Client: The target is a virB8 family protein from Mesorhizobium australicum.

Target sequence: MSVVGQFEISFRVLASVLSQNEAVTAANLVRYIRARETYDSRELKQNYDLAQLYSTDVASKDLTWLFTPANPQSLDKIFGRNVTVSVEIKSVSLLNRNTASVRFATTTRRDNSSTADNWVAVIKFRYTSTPLKNEWRFDNPLGFQVTDYRRDQESAPAAGSLQ

Starting minibinder: DIFKDNILVALVSIKEGEKFKIKSPDGIIGEVYYKDDRPHIFFEYDESNKDLKKDVKKLIKEIKEGLELIYSGKKIEFIVTQL

Predicted structure:
């Protein structure tokens, strides 16, 4: 006889400046950046397909170019099979109803070394007016589409000094 | 992790009367529903598999952290129900 383990949690937001639509947008942005910025050969196709599902316009073309063999800087040439890039999202700021700023860190692991980088992404997005089909509802329930994605490395801040 | 991120999207988007069942490749079942004027996530797993129990506990922690990130660190009251 197998024993079924069960856990349940629920939550209530006690004081929120975010509407439900804004919370959904923040969750979609987190999922997008994790799919787009994670590099792991074991999950590469899955993450690429998910990122493209959320992408349109320039964002989709740029993502395609990152994996195109003609690109001398394509990710498979830069990283190969033995490098992983993991993502830690630090904050999501909704600048307006179509633009967000996301701060995140990447950790690139190569054999016996790792490098951490800090980034700010500026993301332009929209929601389509056409409902998605039911089988993809969890992946993109409101037709979330990123139209433009740009990231810049954060400048090193002044250190909290021991001066 | 796609399973965790799908649960997070479901939790912040769930409306009264909706229910979503999401299954991980490892056999963890997550059901998201709306009750008592708040979102709920209910997990089932094979308790005899100690790795799955550990994974569910880690997943709960990560979901709490994700919700805190999404709501920008606003006060969130988590209510734990032992079944």
């Amino acid at each position: 006889m197998s024993v079924v383990g069960q856990f349940e949690i629920s939550f209530r937001v006690l004081a929120s400046v975010l509407s439900q639509n804004e919370a959904v947008t923040a969750a979609n942005l987190v999922r997008y950046i994790r799919a787009r910025e994670t590099y792991d050969s074991r999950e590469l196709k899955q993450n690429y397909d998910l990122a493209q599902l959320y992408s349109t316009d320039v964002a989709s073309k740029d993502l395609t170019w990152l994996f195109t063999p003609a690109n001398p800087q394509s990710l498979d040439k830069i990283f190969g099979r033995n490098v992983t890039v993991s993502v830690e999202i630090k904050s999501v700021s909704l600048l307006n109803r179509n633009t967000a700023s996301v701060r995140f860190a990447t950790t690139t692991r190569r054999d016996n070394s790792s490098t951490a980088d800090n980034w700010v992404a500026v993301i332009k997005f929209r929601y389509t007016s056409t409902p998605l089909k039911n089988e993809w509802r969890f992946d993109n329930p409101l037709g979330f589409q990123v139209t433009d994605y740009r990231r810049d490395q954060e400048s090193a801040p002044a250190a909290g000094s021991l001066q | 992790d796609i399973f965790k991120d799908n649960i997070l999207v479901a939790l912040v988007s769930i409306k009264e009367g909706e229910k979503f069942k999401i299954k991980s490749p490892d056999g963890i079942i997550g059901e998201v529903y709306y009750k008592d004027d708040r979102p709920h996530i209910f997990f089932e797993y094979d308790e005899s598999n100690k790795d799955l129990k550990k994974d569910v506990k880690k997943l709960i922690k990560e979901i709490k952290e994700g919700l805190e990130l999404i709501y920008s660190g606003k006060k969130i009251e988590f209510i734990v129900t032992q079944l």

Consultant: All structures and binding effects here are predicted by a model, and none is an experimental result.

Client: The first variant is F42N. The binder's Phe42, in its third strand, packs on target Gln6 and Glu8. What happens?

Consultant: The modelled interaction gets stronger. Asn42 hydrogen-bonds to target Gln6, and binder Leu83 gains a backbone hydrogen bond to the same residue. A bulky ring may be a poor match for these polar neighbours. This variant becomes the reference, the best design so far, on which further edits are made.

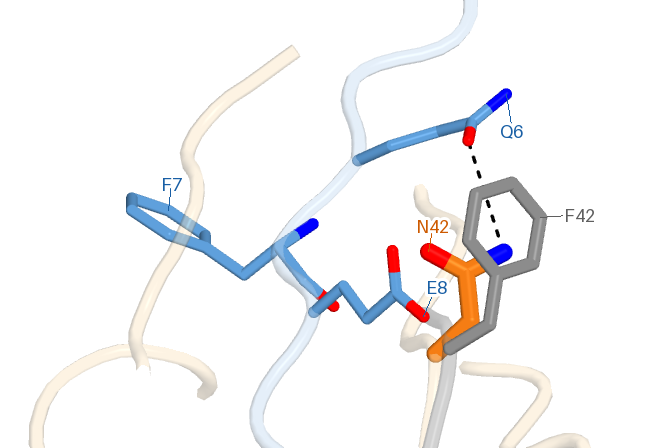
F42N beside target Gln6 and Glu8, with the old side chain gray, the new one orange and target residues blue. Throughout, dashed lines are the polar contacts of just the one model drawn; the text follows the consensus of the predictions, so the two can differ.

Client: What about I70Y? Ile70, in the binder's second helix, rests on target Ala23 and Ala27.

Consultant: Predicted affinity falls sharply, and no reliable binding arrangement emerges. The two alanines probably let the helices approach too closely to accommodate tyrosine.

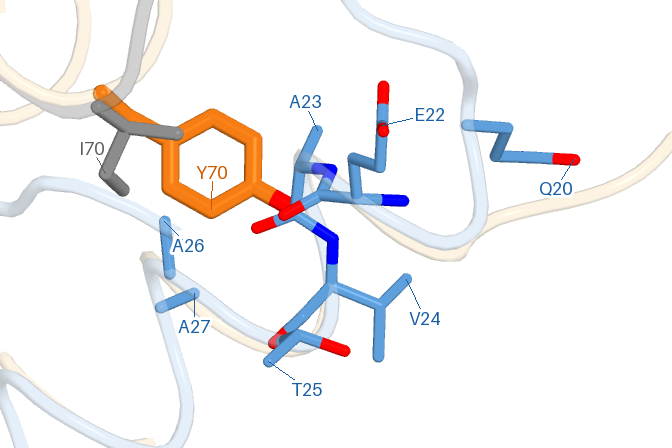
I70Y overlaid on the reference pose, near target Ala23 and Ala27.

Client: Val12, in the binder's first helix, touches target Ala23 and Val24, and its backbone hydrogen-bonds to Gln20. How does V12Y fare?

Consultant: It is predicted to weaken binding greatly, leaving the binder's placement uncertain. Valine seems to fill a snug hydrophobic space with little room to spare.

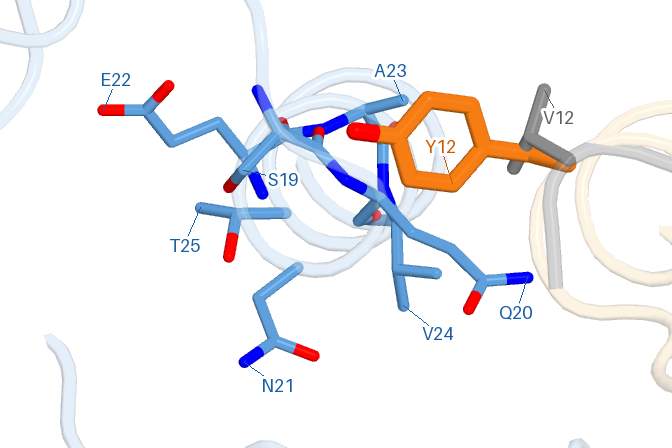
V12Y overlaid on the reference pose, near target Gln20, Ala23 and Val24.

Client: K4I replaces a lysine in that helix lying near target Arg34, another positive charge.

Consultant: Predicted affinity is essentially unchanged. Ile4 makes no consistent contact with the target, so the repulsion it removes was probably minor. The reference keeps lysine.

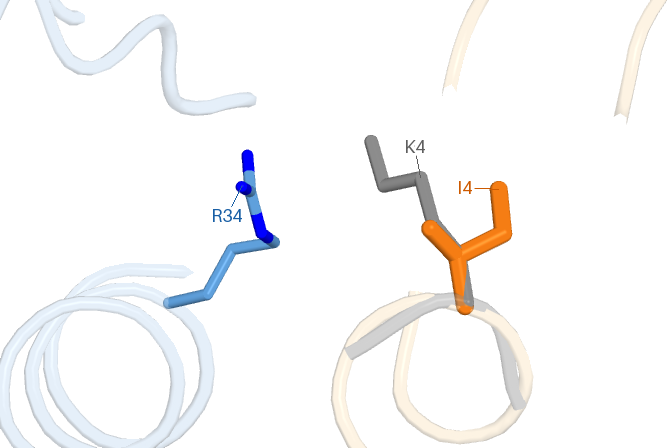
K4I near target Arg34.

Client: And S13F? Binder Ser13 ends the first helix, with a backbone hydrogen bond to target Arg137.

Consultant: The modelled interaction gets much weaker, with no dependable pose. Although that bond uses the backbone, a large ring could crowd the surroundings and keep the partners apart.

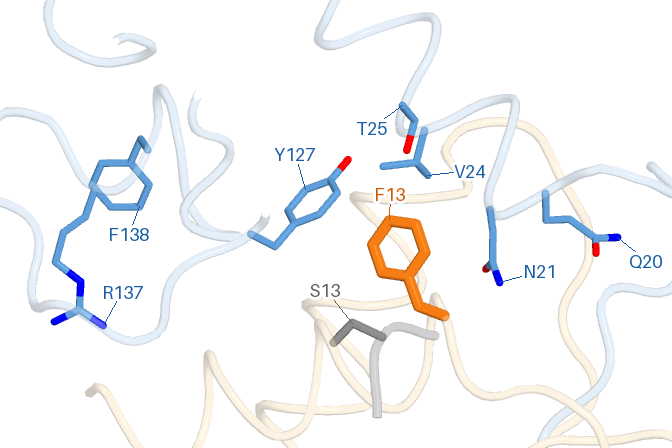
S13F among target Gln20, Val24, Arg137 and Phe138.

Client: E44D shortens a side chain in the binder's third strand that packs on target Val4 and Gln6.

Consultant: That is predicted to diminish binding. Asp44 keeps both contacts and hydrogen-bonds to target Gln6, while binder Asn42 loses its own bond there. This exchange does not clearly explain the decline.

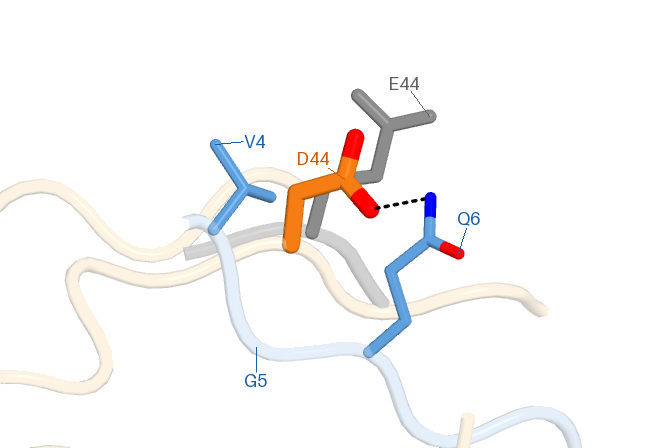
E44D beside target Val4 and Gln6.

Client: Glu77, in the binder's fourth strand, has a backbone hydrogen bond and a salt bridge with target Arg12, and packs on Leu14. What does E77Q do?

Consultant: Predicted affinity decreases. Gln77 retains the backbone bond and the packing, but a neutral amide cannot form the salt bridge. With shape so nearly preserved, the lost charge is the likely cause.

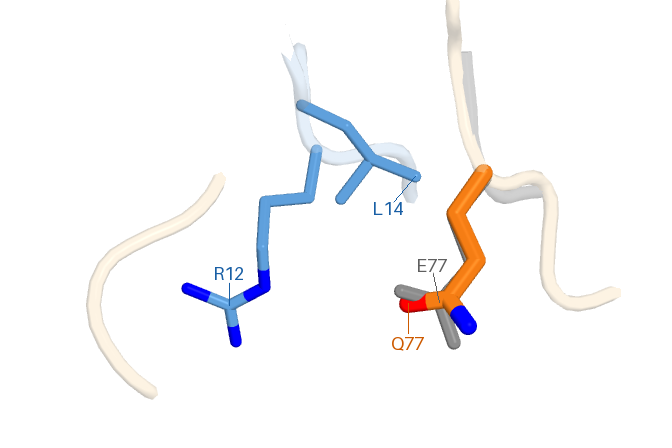
E77Q beside target Arg12 and Leu14.

Client: How about L67S? Leu67 reaches from the binder's second helix to target Phe11.

Consultant: Predicted affinity drops steeply, and the complex has no convincing arrangement. Leucine is one of several hydrophobic binder residues around that ring, and a small polar serine would likely leave a gap.

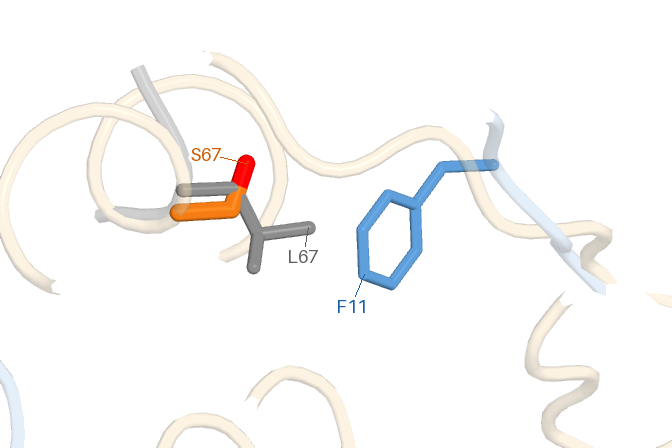
L67S overlaid on the reference pose, near target Phe11.

Client: Further along that helix, Tyr71 contacts target Phe11, Val13, Leu18 and Ala23. What comes of Y71K?

Consultant: It is predicted to diminish binding severely, and the binder cannot be placed with confidence. Lysine presumably lacks the breadth to cover this hydrophobic patch, and burying its charge would be costly.

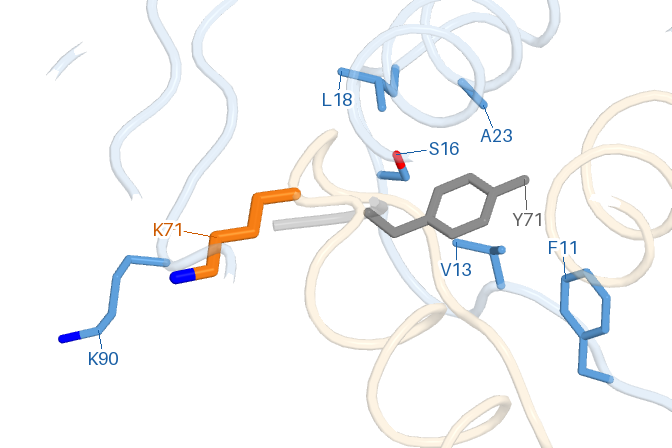
Y71K overlaid on the reference pose, near target Phe11, Val13, Leu18 and Ala23.

Client: L69S changes a leucine in the same helix that packs on target Ile89 and Ser91.

Consultant: The modelled interaction gets far weaker. Ser69 still touches target Ile89 and hydrogen-bonds to its backbone, but loses Ser91. Binder Asp5 also loses its salt bridge with target Arg34, and binder Val9 its contact with target Ala27. Leucine's bulk may help seat both binder helices, something one hydrogen bond cannot replace.

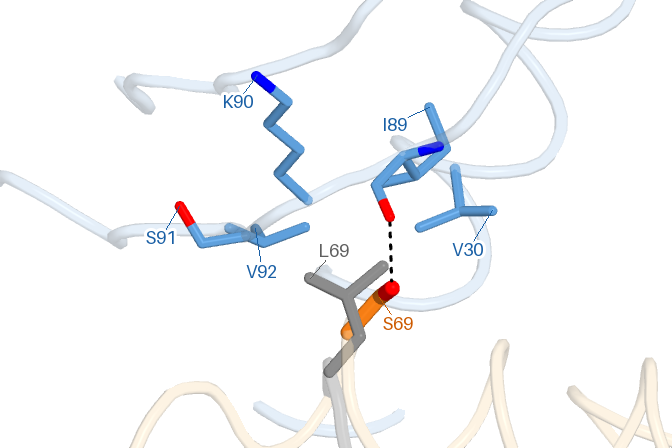
L69S beside target Ile89, Lys90 and Ser91.

Client: In the binder's fourth strand, Ile76 packs on target Phe11. What is the result of I76H?

Consultant: Predicted affinity decreases markedly. His76 loses that contact and only grazes target Arg12, Val13 and Leu14. The more polar ring seems a poor substitute in the hydrophobic cluster.

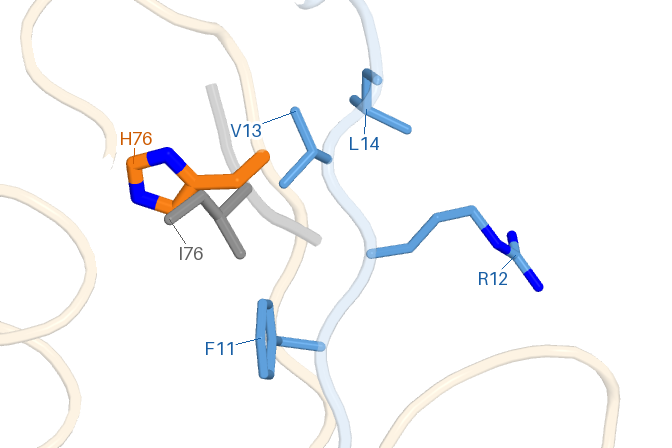
I76H beside target Phe11, Arg12, Val13 and Leu14.

Client: V12I adds one carbon to the binder valine that sits against target Ala23 and Val24.

Consultant: Even this is predicted to weaken binding greatly, and no trustworthy pose results. Together with the tyrosine variant, it suggests a strict size limit, even for a side chain with similar chemistry.

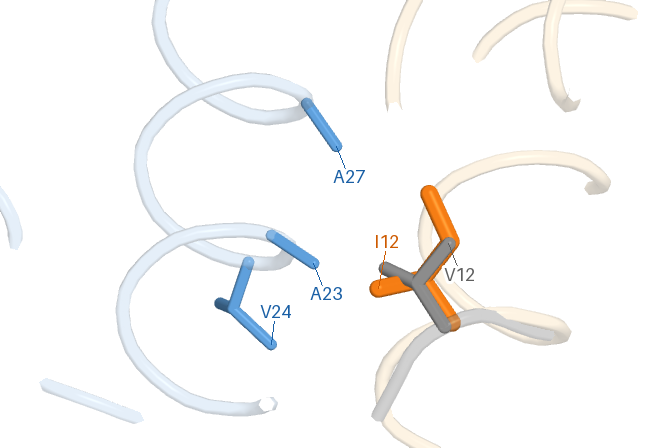
V12I near target Ala23, Val24 and Ala27.

Client: What about Q82E? Gln82, in the binder's fourth strand, packs on target Phe7.

Consultant: This edit is predicted to boost binding. Glu82 keeps that contact, and binder Phe20 gains one with target Asn134. No salt bridge to the target appears, so the contacts leave the benefit largely unexplained. The reference now carries F42N and Q82E.

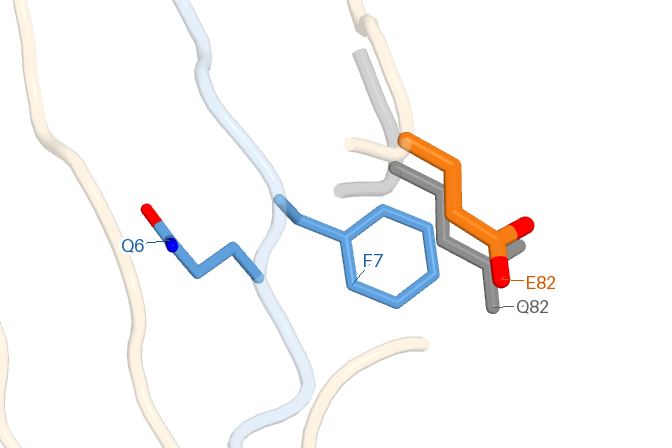
Q82E beside target Gln6 and Phe7.

Client: Asp46, at the end of the binder's third strand, only brushes target Val3. How does D46Y do?

Consultant: Predicted affinity falls. Tyr46 packs on target Met1, Ser2 and Val3, but neighbouring contacts rearrange. Binder Tyr45 gains a backbone hydrogen bond with target Val4, while binder Glu47 loses its bond and packing with Val3. The ring may pull the end of the target chain into a less favorable pairing.

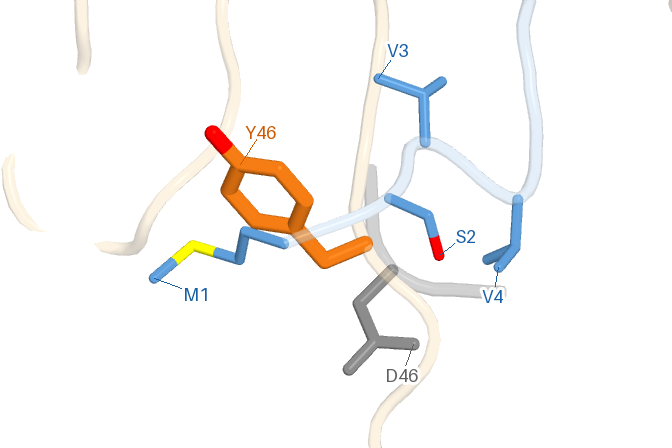
D46Y beside target Met1, Ser2, Val3 and Val4.

Client: N42M replaces the binder asparagine that hydrogen-bonds to target Gln6.

Consultant: The modelled interaction holds about steady, so Asn42 stays. Met42 packs on target Gln6 and Glu8, and binder Glu44 takes up a hydrogen bond to Gln6. Asparagine's own bond thus looks dispensable, and the earlier gain may owe more to removing the phenylalanine ring.

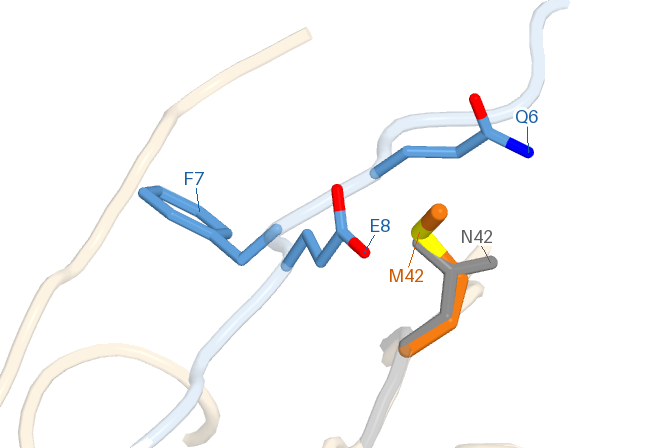
N42M beside target Gln6 and Glu8.

Client: And E82P, where the binder's glutamate lies against target Phe7?

Consultant: Predicted affinity falls a long way. Pro82 has no persistent target contact, and binder Leu83 loses its backbone hydrogen bond with target Gln6. A few contacts appear elsewhere, but proline, with its constrained backbone and missing amide hydrogen, probably distorts the strand's end.

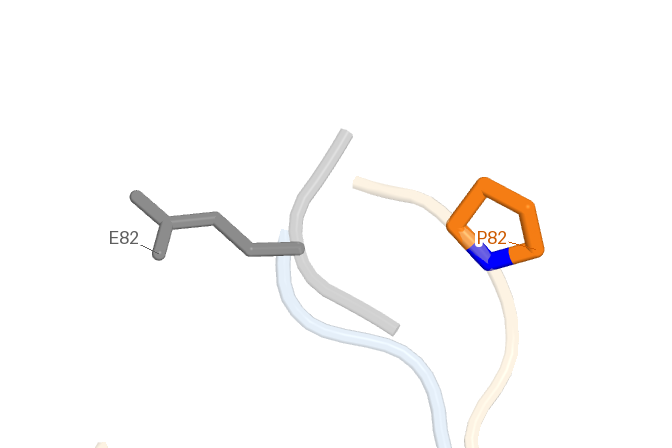
E82P, with the old binder superposed on the new pose.

Client: Phe20, in the binder's first strand, touches target Asn134, Arg137 and Phe138. What follows from F20L?

Consultant: Predicted affinity stays about level. Of those contacts, Leu20 keeps only Phe138, which suggests that hydrophobic packing there is enough. The reference retains Phe20.

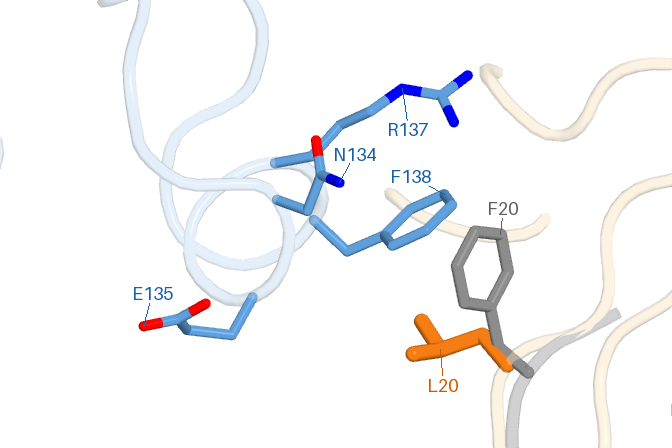
F20L beside target Asn134, Arg137 and Phe138.

Client: Y45F removes a hydroxyl in the binder's third strand. Tyr45 has a backbone hydrogen bond with target Gly5 and packs on Gly5 and Phe7.

Consultant: No appreciable change in binding is predicted. Phe45 preserves those contacts and also touches target Gln6, so the hydroxyl apparently contributes little. Tyr45 stays.

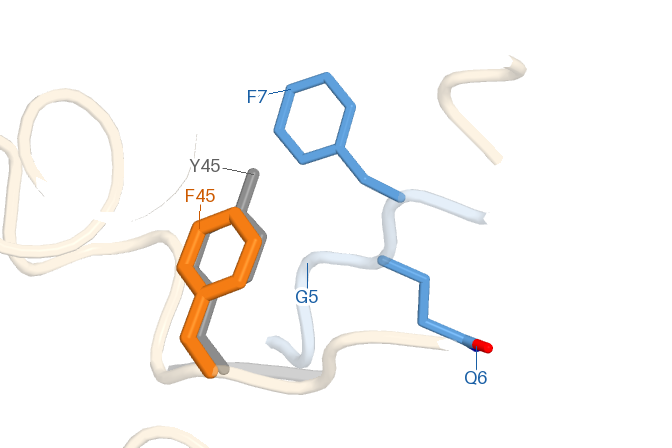
Y45F beside target Gly5, Gln6 and Phe7.

Client: Which design comes out best overall?

Consultant: The reference with F42N and Q82E, whose predicted affinity is far above the starting design's and whose interface is modelled with confidence.

Final sequence: DIFKDNILVALVSIKEGEKFKIKSPDGIIGEVYYKDDRPHINFEYDESNKDLKKDVKKLIKEIKEGLELIYSGKKIEFIVTEL

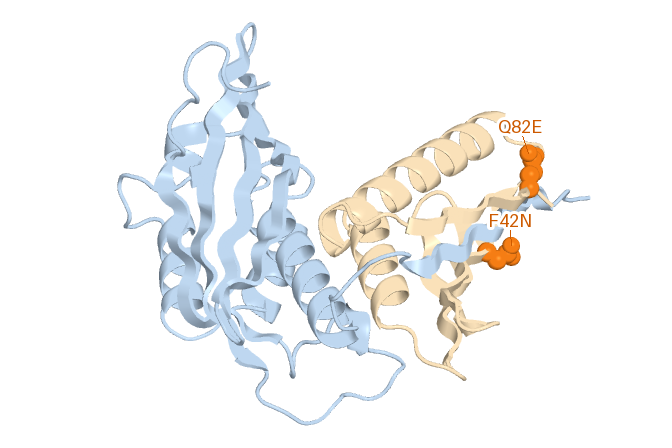
The final complex, with the target pale blue, the binder pale orange and the side chains changed by F42N and Q82E as orange spheres.

Client: So what does this target want from a binder?

Consultant: The predictions favor gripping the target's N-terminal segment, roughly Val3 to Leu14, between two binder strands through backbone hydrogen bonds. Hydrophobic binder side chains should cover its nonpolar residues, especially Leu67, Tyr71 and Ile76 around target Phe11. Binder Leu69 supplies bulk against target Ile89 and Ser91, while Val12 and Ile70 fit closely against the target helix bearing Ala23.

Elsewhere on the binder, they favor a negative charge at 77 facing target Arg12, glutamate at 44 and 82, and asparagine or methionine over phenylalanine at 42. Positions 4, 20 and 45 tolerate the replacements tried.

They argue against enlarging binder positions 12, 13 or 70, putting polar side chains into the hydrophobic contacts, or placing tyrosine at 46 or proline at 82. An added hydrogen bond or extra packing is no guarantee of better predicted binding when neighbouring contacts give way.